The starting design is a 63-residue minibinder that lays two helices against a mostly helical surface of the protein GrpE from Lewinellaceae. Every structure described here is a model, and every gain, loss or tie in binding is a computational estimate rather than a measurement.

Target sequence: MAKKNSNEPIVDDELLEQSGAEPEENTVADPVEEELIEQQEQGEPENESAFTQKIADLEDRNLRLRAEFENFKRRSNREKLDLIETAGKKTMLALLPVLDDFDRAKQQALSDEGTAKVWESGIGLIVKKLLTSLEAQGLRPMDSTGKDFDADFHEAVTEIPNPEMSGKVVDTIERGYTLNGKIIRHAKVVVGK

Starting binder: MSESEEENERYREFLKMLKEKIDRLYQLVKEMFKNGDLSEEEFKVYMKVTAELRKKLKKLEKQ

Computed backbone of the complex, before any changes:
Amino acid sequence: MAKKNSNEPIVDDELLEQSGAEPEENTVADPVEEELIEQQEQGEPENESAFTQKIADLEDRNLRLRAEFENFKRRSNREKLDLIETAGKKTMLALLPVLDDFDRAKQQALSDEGTAKVWESGIGLIVKKLLTSLEAQGLRPMDSTGKDFDADFHEAVTEIPNPEMSGKVVDTIERGYTLNGKIIRHAKVVVGK
Amino acid sequence: MSESEEENERYREFLKMLKEKIDRLYQLVKEMFKNGDLSEEEFKVYMKVTAELRKKLKKLEKQ
Repeated sequence: MAKKNSNEPIVDDELLEQSGAEPEENTVADPVEEELIEQQEQGEPENESAFTQKIADLEDRNLRLRAEFENFKRRSNREKLDLIETAGKKTMLALLPVLDDFDRAKQQALSDEGTAKVWESGIGLIVKKLLTSLEAQGLRPMDSTGKDFDADFHEAVTEIPNPEMSGKVVDTIERGYTLNGKIIRHAKVVVGK
Repeated sequence: MSESEEENERYREFLKMLKEKIDRLYQLVKEMFKNGDLSEEEFKVYMKVTAELRKKLKKLEKQ
């Protein structure tokens, strides 16, 4: 018989139910001890019956505590993952107005030849470094203009007559962002109708 | 005012506006670090970007 005829594991370590509390050594009922216990079966005092009930009660409590501990571990790990996923959300939300400032500065710069050169030859590249650094932390800007309107990603601020762009985002007023795949700000957009 | 003077004035106003945005970024990064919202590594990266922006702007203002 395999050493663990009743073990395992796939329940795995539950064979003790799977049996498996790894500290089985201290619970051995050797065959000799079992035989001795059988010899005294009929004269058992009430104190032994009380001990047997207490042992069963403690074993039941132990099993429940183990289950509660495993549930706590699973819940704790999920909470830890949630904290990691939302880590930096406060920081990113605080940075979004600054990114909006640079979006506006870029639009203003590109409307004039003199300032466009300032942006394209230097300042814009450094702002892109900032954005690249934030993207490494999981921030992602939405590219909304020209796409189909999608209420999951966009908030329509207004609609304008534009048959070519009916149901599409004509312009983006405020860029939306995701952090680690979760939307932290919907894009505010103008929709064609 | 001539068109050349108007273009130079718009250019200077743009640089002034840009300086304000860069200063806002700088103050925000300092505040986030003071509040414990940034790691030392994040702070160094964002401050380096801010310093590069300020250096570039100062160069443009001298032209």

On the binder's first helix, F14 nestles among the target's Q108, A109, T115 and V118, while L18, I22, L25 and L28 follow a hydrophobic strip through the target's I123, F102, V98 and L95. The second helix covers the target's I123, I126, L130 and L134. Salt bridges join binder R10 to target D112, K21 and R24 to D101, D37 to K90, and E52 to K129. This design is the current lead as the trials begin.

The first trial, F14N with Y46W, leaves a much weaker predicted binder. F14 had filled the site around the target's V118, and Y46 had rested against its L130 and L134. The variant has no reliable pose, so either the lost ring or the added bulk could be responsible.

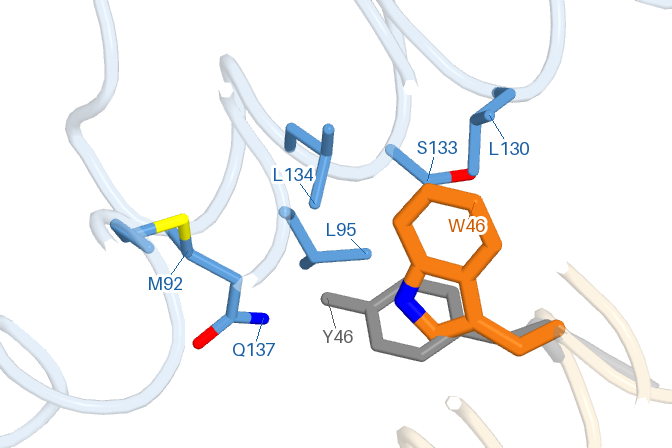
Y46W overlaid on the earlier pose near L130 and L134, with the old side chain gray, the new one orange and target residues blue. Dashes in these pictures mark polar contacts in a single prediction; the text follows the consensus of the predictions, so the two can differ.

Compared with the current lead, the binder carrying L18E and E52H shows a large loss of predicted affinity. Its placement is uncertain, but L18E plausibly puts a charge against the target's hydrophobic I123, while E52H removes the acid that paired with K129.

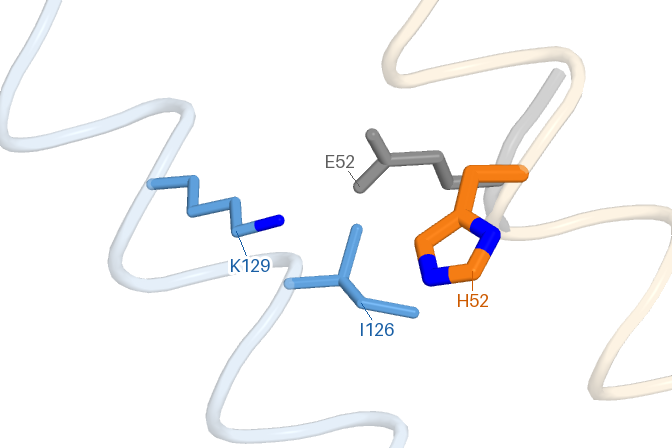
E52H overlaid on the earlier pose, beside target I126 and K129.

With L28N and E42S installed, the binder is expected to be far inferior. L28 had touched the target's L95, a poor partner for a polar amide, whereas E42 only grazed Q137. Without a dependable model, the cause stays open.

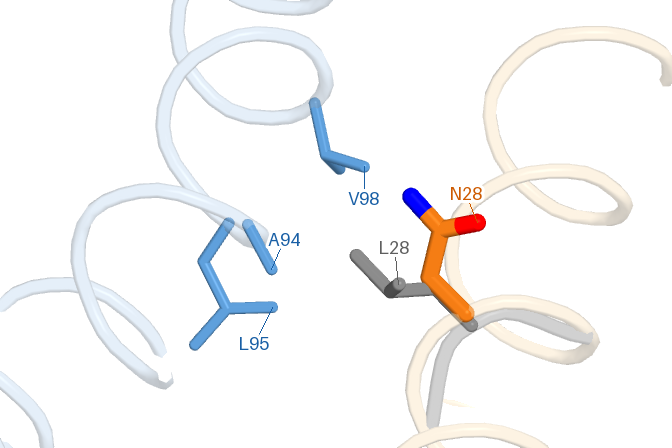
L28N beside target A94, L95 and V98.

The computed effect of E5P with V49H is strongly favorable. Position 5 makes no lasting target contact before or after. V49 had touched only the target's L130; H49 keeps that contact, lies along K129 and hydrogen-bonds to S133. Histidine seems suited to this partly polar edge, even though binder E52 loses its salt bridge, but the proline may contribute too. Both substitutions enter the current lead.

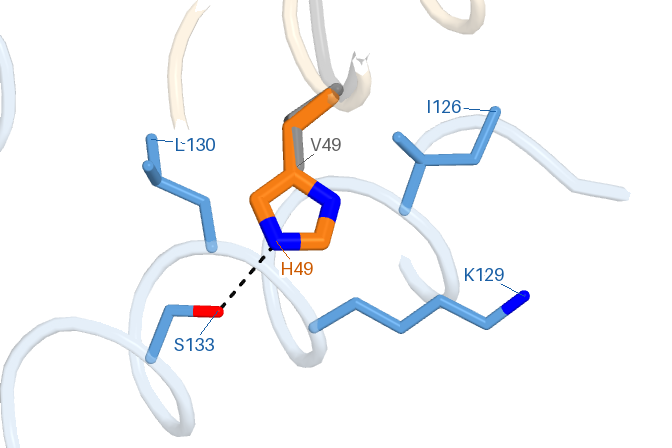
V49H among target I126, K129, L130 and S133.

For the F14S and K21A variant, predicted affinity stays level. S14 gives up most of the ring's contacts but keeps the target's V118 and hydrogen-bonds to Q108. A21 loses the salt bridge to D101 while touching F102. New contacts from binder M17 and L18 may compensate. The current lead stands.

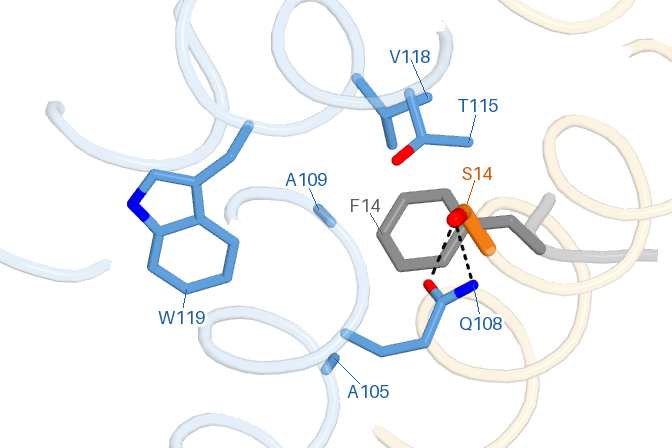
F14S near target Q108, A109, T115 and V118.

With L18P and Y46L in place, modelled binding is much weaker than for the current lead. The originals had met the target's I123 and L134, respectively. No trustworthy pose emerges; a proline midway along the first helix probably disrupts its backbone hydrogen bonds.

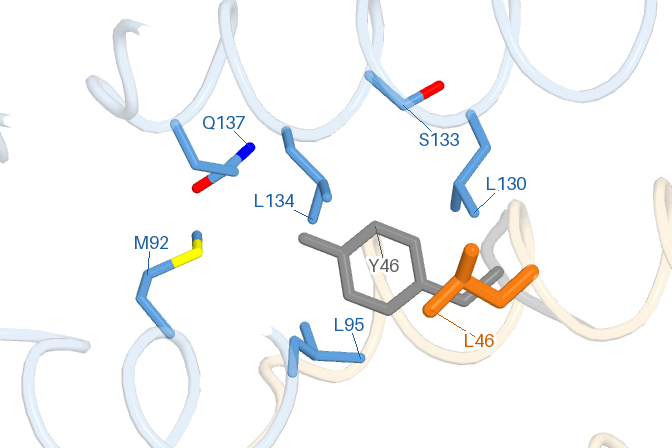
Y46L overlaid on the earlier pose, near target L130 and L134.

R24Q with E42T leaves a far weaker predicted binder. R24 had leaned on the target's V98 and paired with D101, which Q24 merely brushes. T42, like the glutamate, hardly reaches Q137. Binder L18 also loses I123, so the broken salt bridge need not be the cause.

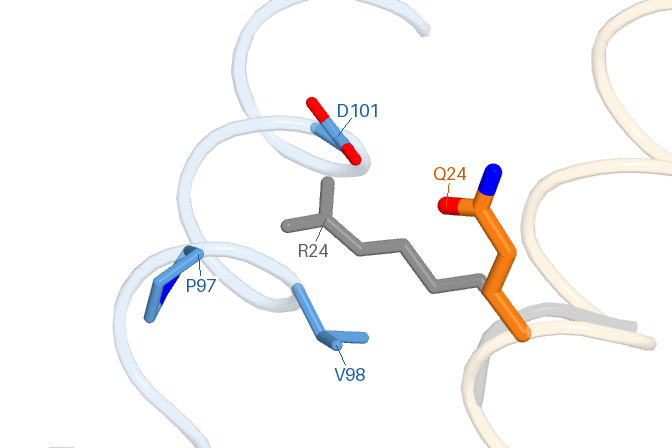
R24Q beside target P97, V98 and D101.

The binder carrying L18P and K21R shows a steep loss of computed affinity and cannot be placed with confidence. Arginine retains the charge that paired with the target's D101, so suspicion falls again on the proline, which replaces the leucine touching I123.

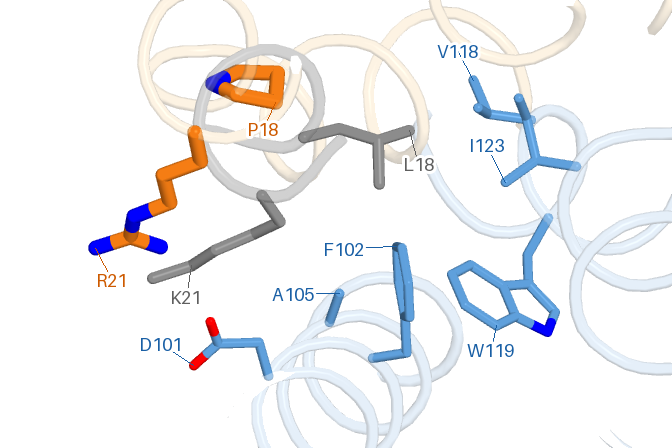
K21R and L18P overlaid on the earlier pose, near target D101, F102 and I123.

With M17Y and L28A installed, the binder is predicted to be equivalent. Y17 extends methionine's contact with the target's A105 to Q108, while A28 withdraws from A94 and L95. A gain may offset a loss, or both may matter little. Neither is retained.

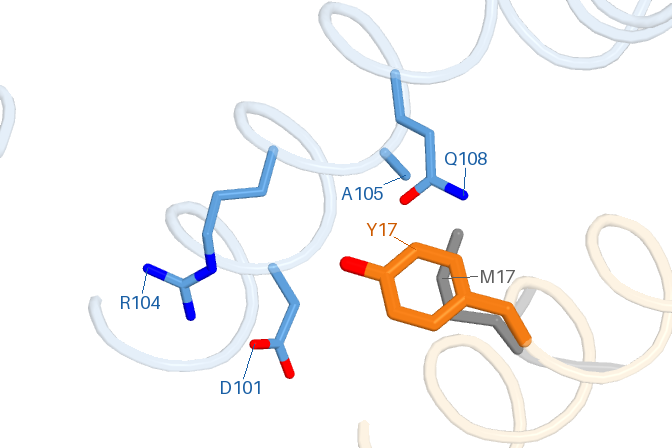
M17Y near target R104, A105 and Q108.

The modelled effect of E42S with L53E is strongly unfavorable. S42 loses a marginal contact with the target's Q137. E53 still meets I123 and I126, adding G122 and a hydrogen bond to the I123 backbone, but the pose shifts and binder R10 loses D112. A charge on this hydrophobic patch is a likely cost.

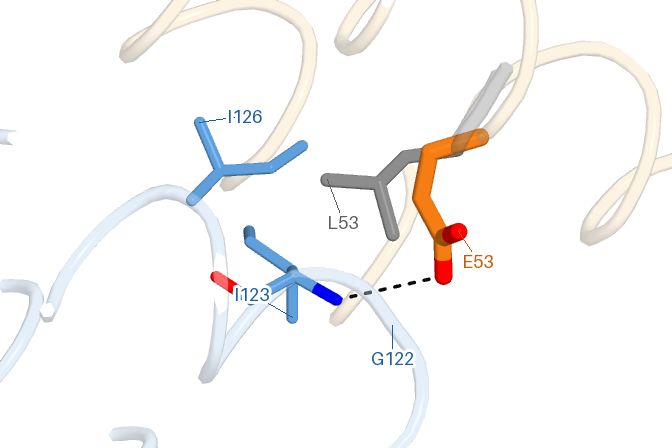
L53E near target G122, I123 and I126, with the old binder overlaid on the new pose.

For the F14Y and R24E variant, expected affinity holds steady, and the current lead remains. Y14 keeps the ring's contacts and adds a hydrogen bond to the backbone of the target's A105. E24 swaps the salt bridge with D101 for a nearby like charge. Either tyrosine compensates or that bridge is worth little.

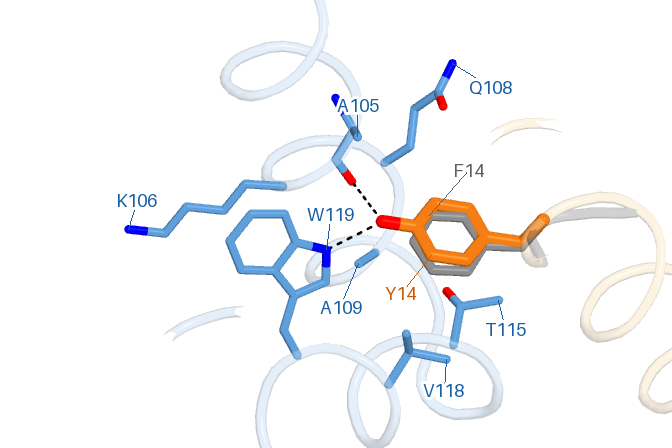
F14Y among target A105, Q108, A109, T115 and V118.

With R24K and L53Y in place, predicted binding is much weaker, and no convincing pose is found. Lysine preserves the charge facing the target's D101, so the likelier problem is a tyrosine too large for leucine's place against I123 and I126.

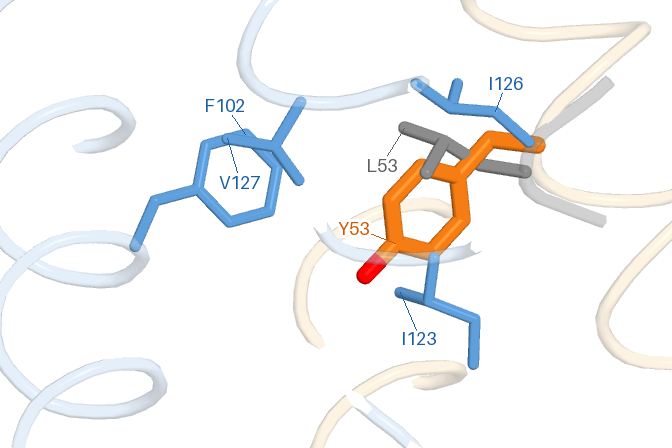
L53Y near target F102, I123, I126 and V127.

I22V with E42Q leaves a much poorer predicted binder. The shorter V22 still touches the target's F102, and Q42 gains a hydrogen bond to Q137. These contacts do not explain the drop.

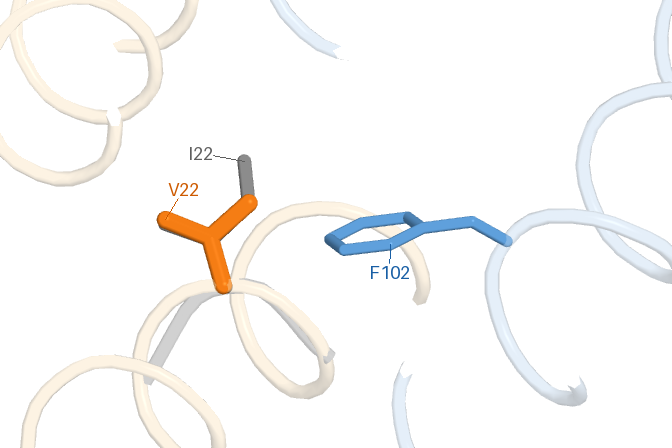
I22V beside target F102.

The binder carrying M17Y and K21I shows a gain in predicted affinity. Y17 again spans the target's A105 and Q108. I21 gives up the salt bridge but touches both D101 and F102, suggesting that hydrophobic coverage is worth more here than charge. Since M17Y earlier came with L28A, neither substitution is isolated. Both join the current lead.

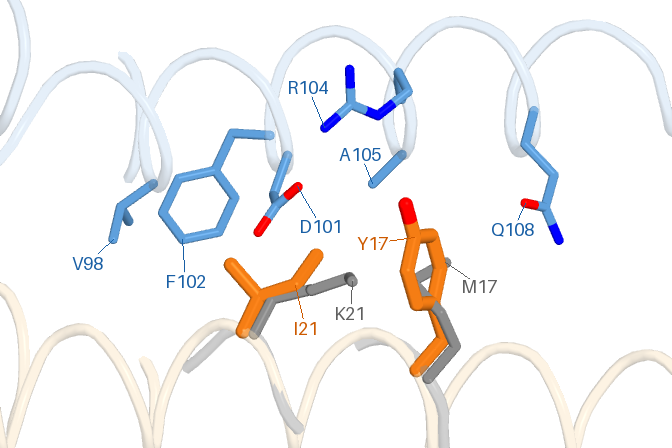
K21I and M17Y near target D101, F102, A105 and Q108.

With E3M and L28T installed, the binder is expected to be equally good. Position 3 stays clear of the target. T28 only skims A94 and L95, which leucine contacted fully, while added contacts from binder L25 and M32 may make up the difference. Neither substitution is kept.

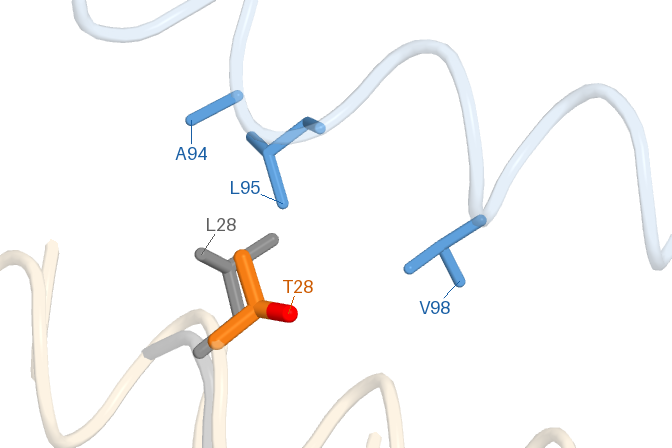
L28T beside target A94, L95 and V98.

The best design overall carries E5P, M17Y, K21I and V49H. It has a confidently modelled interface and is predicted to bind far better than the starting design.

Final binder: MSESPEENERYREFLKYLKEIIDRLYQLVKEMFKNGDLSEEEFKVYMKHTAELRKKLKKLEKQ

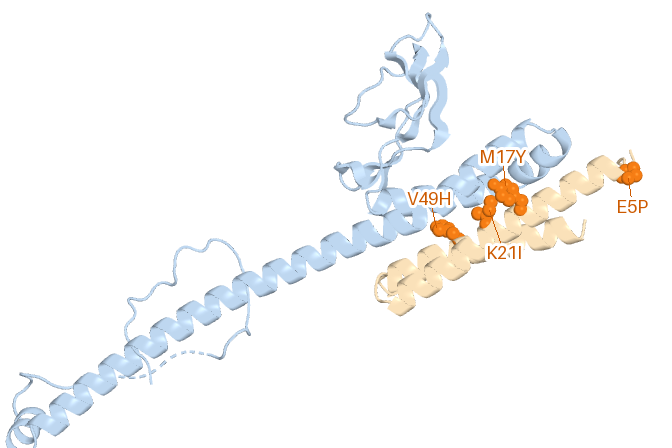
The final complex, with the target pale blue, the binder pale orange and the changed side chains as orange spheres.

Because substitutions came in pairs, lessons about single positions are inferences. The predictions favor a hydrophobic center, with binder L18 and L53 against the target's I123 and I126, I21 and I22 against F102, and L25 against V98. At the margins they favor side chains that offer both surface and polarity: histidine at 49 beside the target's S133, and tyrosine at 17 over A105 and Q108. Position 14 accepts phenylalanine, tyrosine or, alongside K21A, serine, and position 28 can shrink to alanine or threonine in the pairs tried. The salt bridges to the target's D101 and K129 appear negotiable.

The predictions argue against charge at binder positions 18 and 53, proline at 18 and a bulky ring at 53. Y46 and E42 are also safest left alone: every variant changing either fares much worse, although E42's slight contact with the target does not explain why.